User: A tryptophan sits on a loop beside a helical face of the YbjN domain-containing protein from Cellulomonas. How does this 64-residue minibinder meet it?

The target, possibly one domain of the protein: MSSAEHEPTSLPALTAARIAQRLDARGSVYGTDKDGDLVGRWDGHPFWFITLGQSKEYLQVRGRWARQVPGTEFGNVLLGANAWSETMVWPKVFVRIEAEQVAVYTEHTVDYEHGVTDEQLDLHLTIGIASALRFFAQLDERYPEAVPTVPVERPADPPAAPIAYHDPARPTLD

The starting binder: MEVKTLIKMLRRMKKTAPPEKRKLIEEAIRELEEFLKENPDATERAQDDFVLDFIRKYYEVFFN

Reply: The binder's Leu52, Ile55, Arg56, Tyr59 and Phe63, on its third and fourth helices, gather around that residue, Trp90. Nearby, binder carboxylates pair with the target's Arg26 and Arg134. Every structure and outcome here is computed, and nothing is measured.

User: Suppose the first trial gives the starting design V51A and Y59L. Which way does binding move?

Reply: Sharply downward, the predictions say. The binder's Val51 rests on the target's Thr126, and its Tyr59 on Trp90. Both swaps shrink a contact surface, which may explain the loss, but no reliable pose emerges to show what the replacements do.

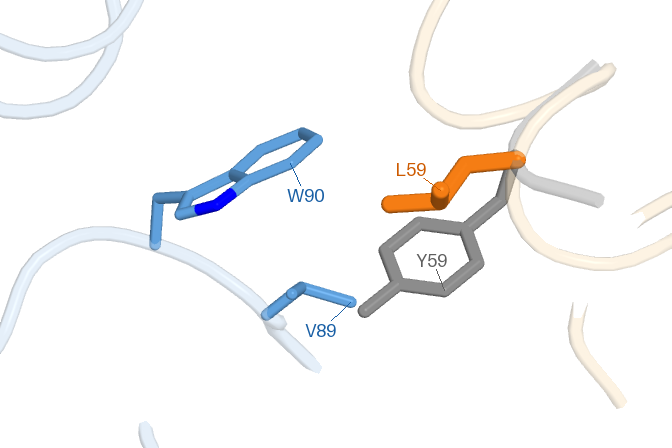
Y59L near the target's Val89 and Trp90, with the variant laid onto the earlier pose, the old side chain gray, the new one orange and target residues blue. Throughout, dashed lines are the polar contacts of just the one model drawn; the text follows the consensus of the predictions, so the two can differ.

User: Should I expect M1L with F63Y to leave binding intact?

Reply: Expect a change for the worse. The binder's Met1 lies against the target's Asp122, Leu123 and Thr126, while its Phe63 touches Trp90 and His124. Leucine adds a branch and tyrosine a hydroxyl, but the pose is too uncertain to blame either.

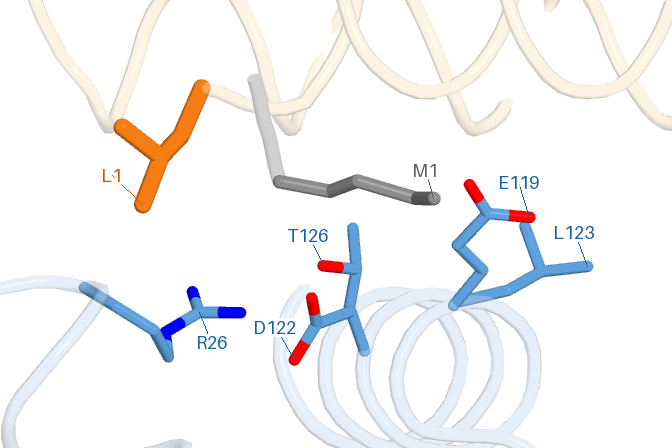
M1L near the target's Asp122, Leu123 and Thr126.

User: How do R45H and D48H affect affinity?

Reply: Predicted affinity falls steeply. The binder's Arg45 forms a salt bridge with the target's Asp43, and its Asp48 forms one with Arg26. The variant cannot be placed with confidence, but mostly uncharged histidines would probably sustain neither pairing.

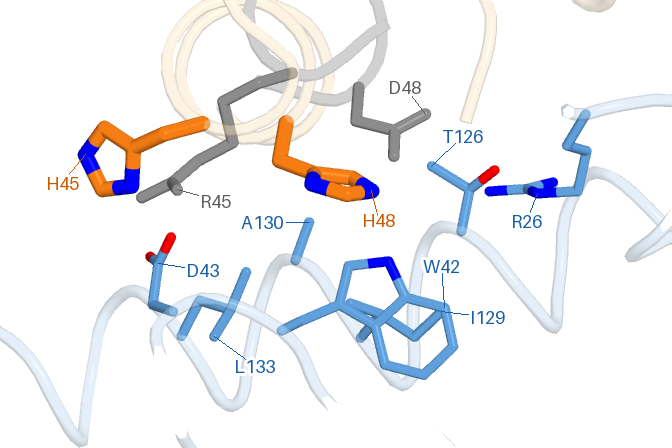
D48H and R45H near the target's Arg26, Asp43 and Thr126.

User: Is F50M with Y59P a gain, a loss or neutral?

Reply: A predicted loss. The binder's Phe50 has no steady contact with the target, whereas its Tyr59 leans on Trp90. Proline removes the aromatic ring and may disturb the fourth helix, though there is no dependable pose to check.

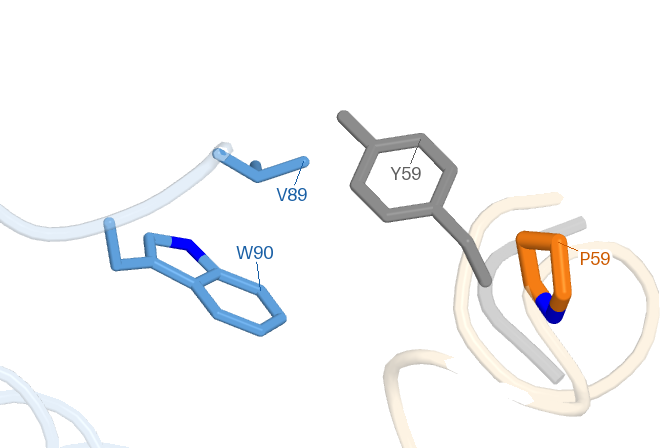
Y59P near the target's Val89 and Trp90.

User: Does R45A with L52Y make a stronger binder?

Reply: No, it is predicted to be weaker. Alanine cannot bridge to the target's Asp43, and tyrosine brings bulk and a hydroxyl to where the binder's Leu52 nestles among Trp90, Ala130 and Ser131. The pose is again uncertain, and either swap could be responsible.

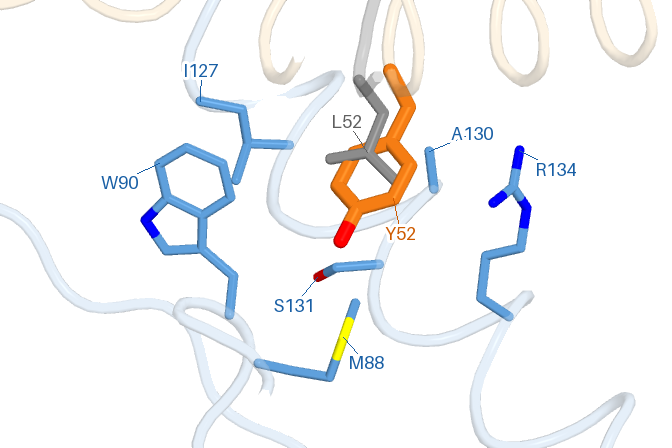
L52Y near the target's Trp90, Ala130 and Ser131.

User: If L52F and R56E are made, does binding suffer?

Reply: No, modelled binding improves. The binder's Phe52 keeps the leucine's partners and also reaches the target's Arg134. The old Arg56 rests on Trp90 but puts a positive charge near Arg134. Glu56 only grazes Met88 and Trp90, yet removes that repulsion, which plausibly helps, although neither swap is isolated. Both are carried forward.

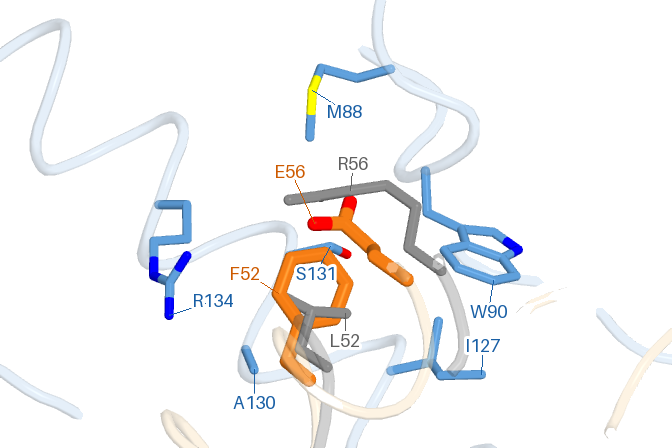
L52F and R56E near the target's Met88, Trp90 and Arg134.

User: Say the best design so far acquires M9A and D49S. Where does binding go?

Reply: Far down, most likely. On the binder's first helix, Met9 touches the target's Gln120, while Ala9 touches Glu119 instead. The binder's Ser49 still hydrogen-bonds to Arg134 but lacks the aspartate's salt bridge. Lost charge pairing and lost nonpolar bulk could both contribute.

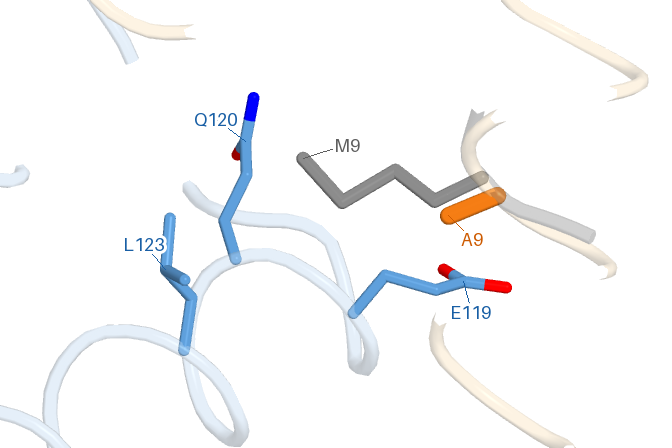
M9A near the target's Glu119, Gln120 and Leu123.

User: Would M1F with E44Q change binding or leave it intact?

Reply: Predicted binding stays about the same. The binder's Phe1 adds packing on the target's Thr126 but lacks the methionine's backbone hydrogen bond there. Its Gln44 merely brushes Arg26, giving up the glutamate's salt bridge and a hydrogen bond to Ser28. The effects may offset each other, and neither swap is kept.

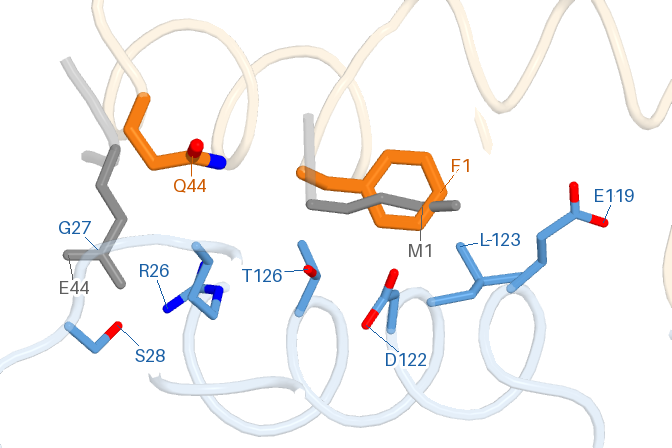
M1F and E44Q near the target's Arg26, Ser28, Leu123 and Thr126.

User: What do R45K and F52L do to affinity?

Reply: Computed affinity rises. The binder's Lys45 keeps the salt bridge to the target's Asp43 but lets go of Leu133. The restored Leu52 holds all the phenylalanine's partners and adds Ile127, perhaps fitting more snugly, and the binder's Glu56 settles onto Trp90. Both swaps stay. The design now outperforms the start with only R45K and R56E, so the gain does not require Phe52.

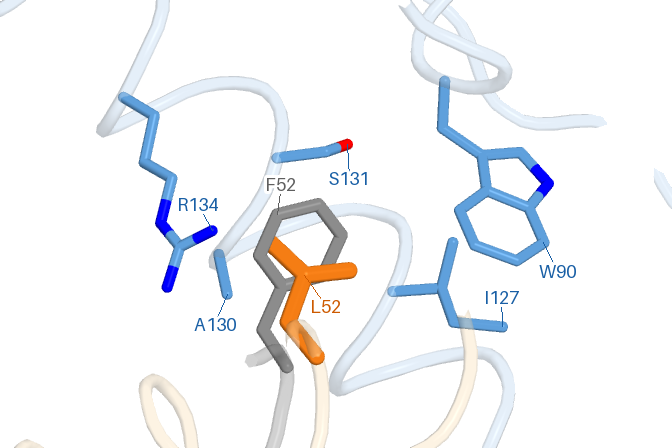
F52L near the target's Trp90, Ile127, Ala130, Ser131 and Arg134.

User: How would you label E44D with E56K?

Reply: A large predicted loss. The binder's shorter Asp44 gives up the salt bridge to the target's Arg26, and its Lys56 leaves Trp90 without finding a steady partner. The pose shifts, and the binder's Asp49 loses its bonds to Arg134. Returning a positive charge to that arginine's neighborhood may be part of the cause.

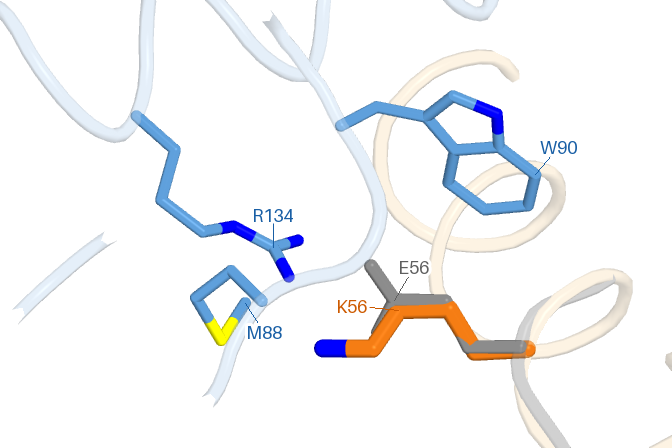
E56K near the target's Met88, Trp90 and Arg134.

User: Is the variant with V3I and F54I stronger?

Reply: Yes, it is predicted to be stronger, and both swaps are carried forward. These positions, on the binder's first and third helices, have no steady target contact before or after. Elsewhere, the binder's Glu56 gains a salt bridge to the target's Arg134, and its Lys45 packs against Asp43. Altered packing within the binder could be responsible, but direct contacts offer no explanation.

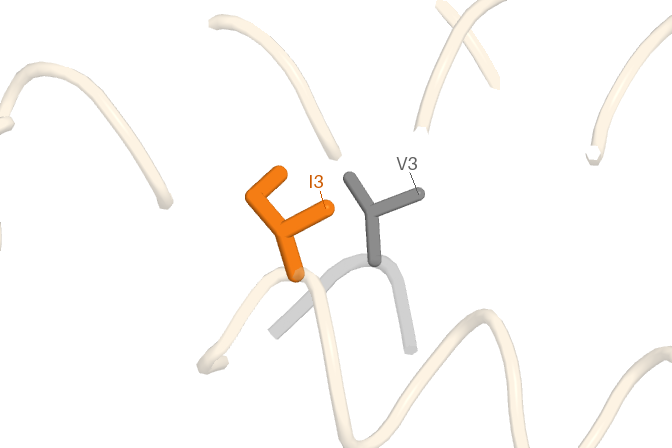
V3I, with no target residue close enough to be drawn.

User: Would binding suffer from D48A and D49F?

Reply: Yes, badly, in the model. The binder's Asp48 bridges to the target's Arg26 and hydrogen-bonds to Thr126, whereas Ala48 only skims Ala130. Its Phe49 spreads over Ala130, Leu133 and Arg134 but forfeits the salt bridge to Arg134. The binder's Glu44 also loses its bonds to Arg26 and Ser28. Added nonpolar contact apparently cannot replace this polar network.

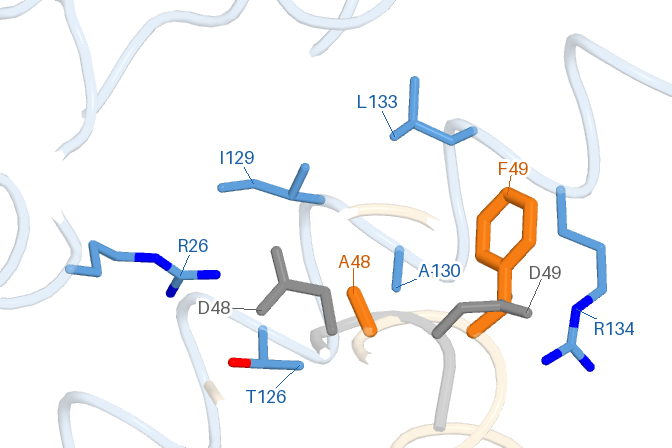
D49F and D48A near the target's Arg26, Thr126, Leu133 and Arg134.

User: If the best design so far takes on L6I and E44N, which way does binding head?

Reply: Most likely a long way down. The binder's residue 6 hardly touches the target's Leu123 in either form. Its Asn44 hydrogen-bonds to the backbone of Arg26, replacing the glutamate's salt bridge and its contacts with Ser28. Lost reach may matter, as with aspartate, but isoleucine could also unsettle the first helix.

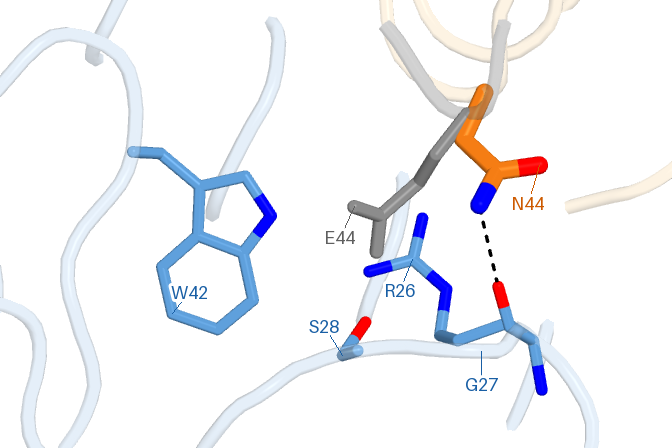
E44N near the target's Arg26, Gly27 and Ser28.

User: Should M1L with D53L leave binding as it is?

Reply: No, expect it to become much worse. The binder's Leu1 preserves the methionine's contacts and adds packing on the target's Thr126. Its Leu53 lies against Arg134, where the aspartate forms a salt bridge. That lost pairing is the likelier cause, although M1L appears in an earlier weakened variant too.

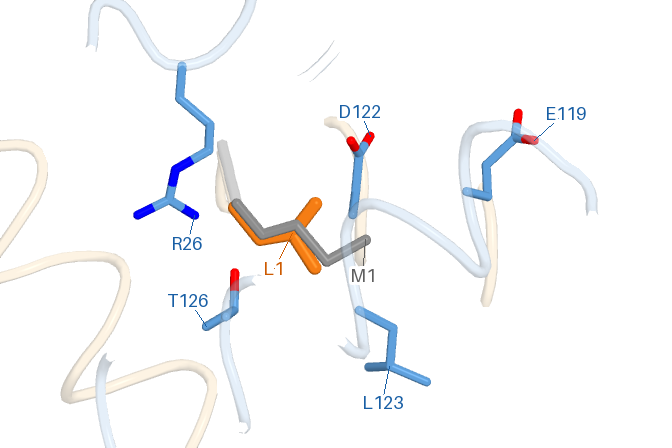
M1L near the target's Asp122, Leu123 and Thr126.

User: What is the effect of D48S and F63P on affinity?

Reply: Modelled affinity drops sharply. The binder's Ser48 loses the target's Arg26 and Thr126, and its Glu44 again loses its bonds to Arg26 and Ser28. The binder's Pro63 leaves Trp90 for Gln120 and Leu123. New backbone hydrogen bonds at the binder's tail apparently do not compensate.

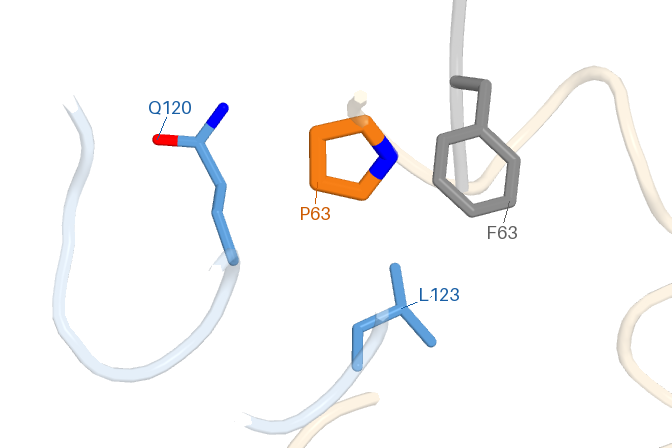
F63P near the target's Gln120 and Leu123, with the old binder laid onto the new pose.

User: Gain, loss or neutral for V51I with E56Q?

Reply: A heavy loss is predicted. The binder's Ile51 still rests on the target's Thr126 and its Gln56 on Trp90, but the salt bridge to Arg134 disappears. Glutamine is nearly glutamate's shape, which points to charge. Still, the larger isoleucine may contribute, since the binder's Phe62 also slips off Leu123.

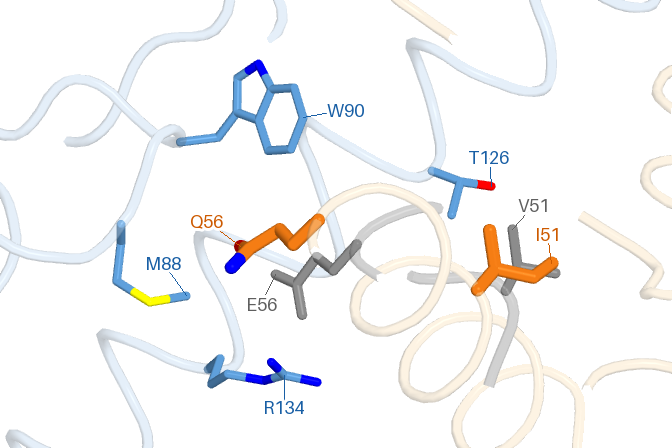
E56Q and V51I near the target's Trp90, Thr126 and Arg134.

User: Do K45L and Y59L make the binder stronger?

Reply: No, it is expected to be weaker. The binder's Leu45 touches the target's Trp42 and Asp43 but cannot form the lysine's salt bridge. Its Leu59 still meets Trp90, though without an aromatic ring. Either change could account for the decline.

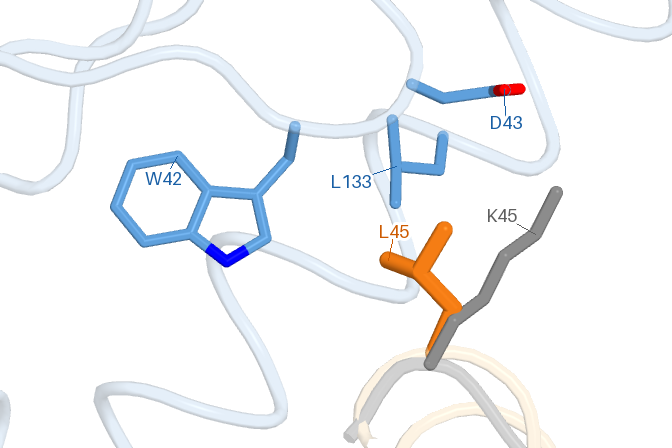
K45L near the target's Trp42, Asp43 and Leu133.

User: Does binding suffer if E44Q and D53Q are made?

Reply: Yes, predicted binding suffers. The binder's Gln44 stays against the target's Arg26 but loses the salt bridge and Ser28, while its Gln53 scarcely reaches Arg134. Since E44Q is tolerated alongside M1F, suspicion leans toward losing Asp53, though that comparison involves a different background.

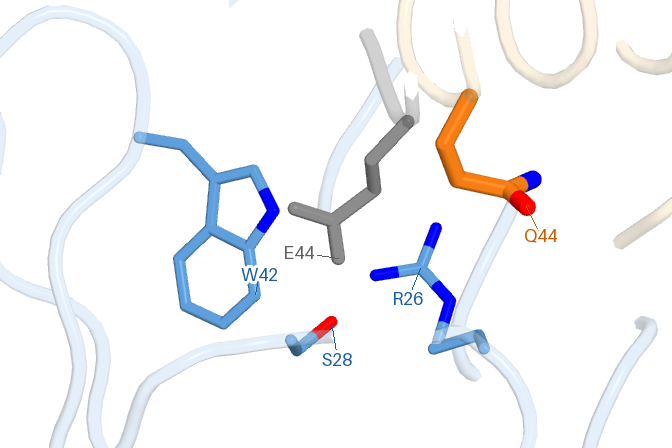
E44Q near the target's Arg26, Ser28 and Trp42.

User: Which design is best overall, and what does this target want?

Reply: The best carries V3I, R45K, F54I and R56E. It is predicted to bind far better than the start, with a confidently modelled interface.

Its sequence: MEIKTLIKMLRRMKKTAPPEKRKLIEEAIRELEEFLKENPDATEKAQDDFVLDIIEKYYEVFFN

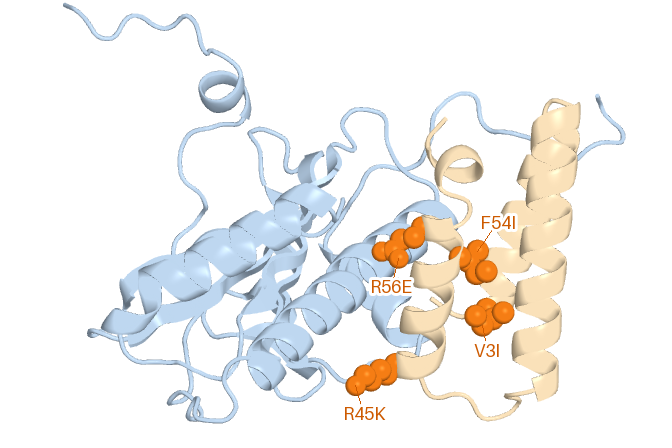
The final complex, with the target pale blue, the binder pale orange and the side chains that differ from the start as orange spheres.

The predictions favor a nonpolar patch flanked by matched charges. The binder's Leu52, Ile55, Tyr59 and Phe63 cover the target's Trp90, its Met1 and Phe62 lie on Leu123, and its Val51 rests on Thr126. Around them, the target's Arg134 is best met by acids at binder positions 49, 53 and 56, and its Arg26 by Glu44 and Asp48. The target's Asp43 suits a positive side chain at 45, lysine in the best design. Away from the interface, the binder's Ile3 and Ile54 are favored together.

The predictions discourage a positive charge at binder position 56, shorter side chains at 44, neutral replacements for the acids at 48, 49, 53 and 56, and leucine or proline in place of the aromatic rings beside the target's Trp90. Because every trial pairs its swaps, these preferences for individual positions remain inferences.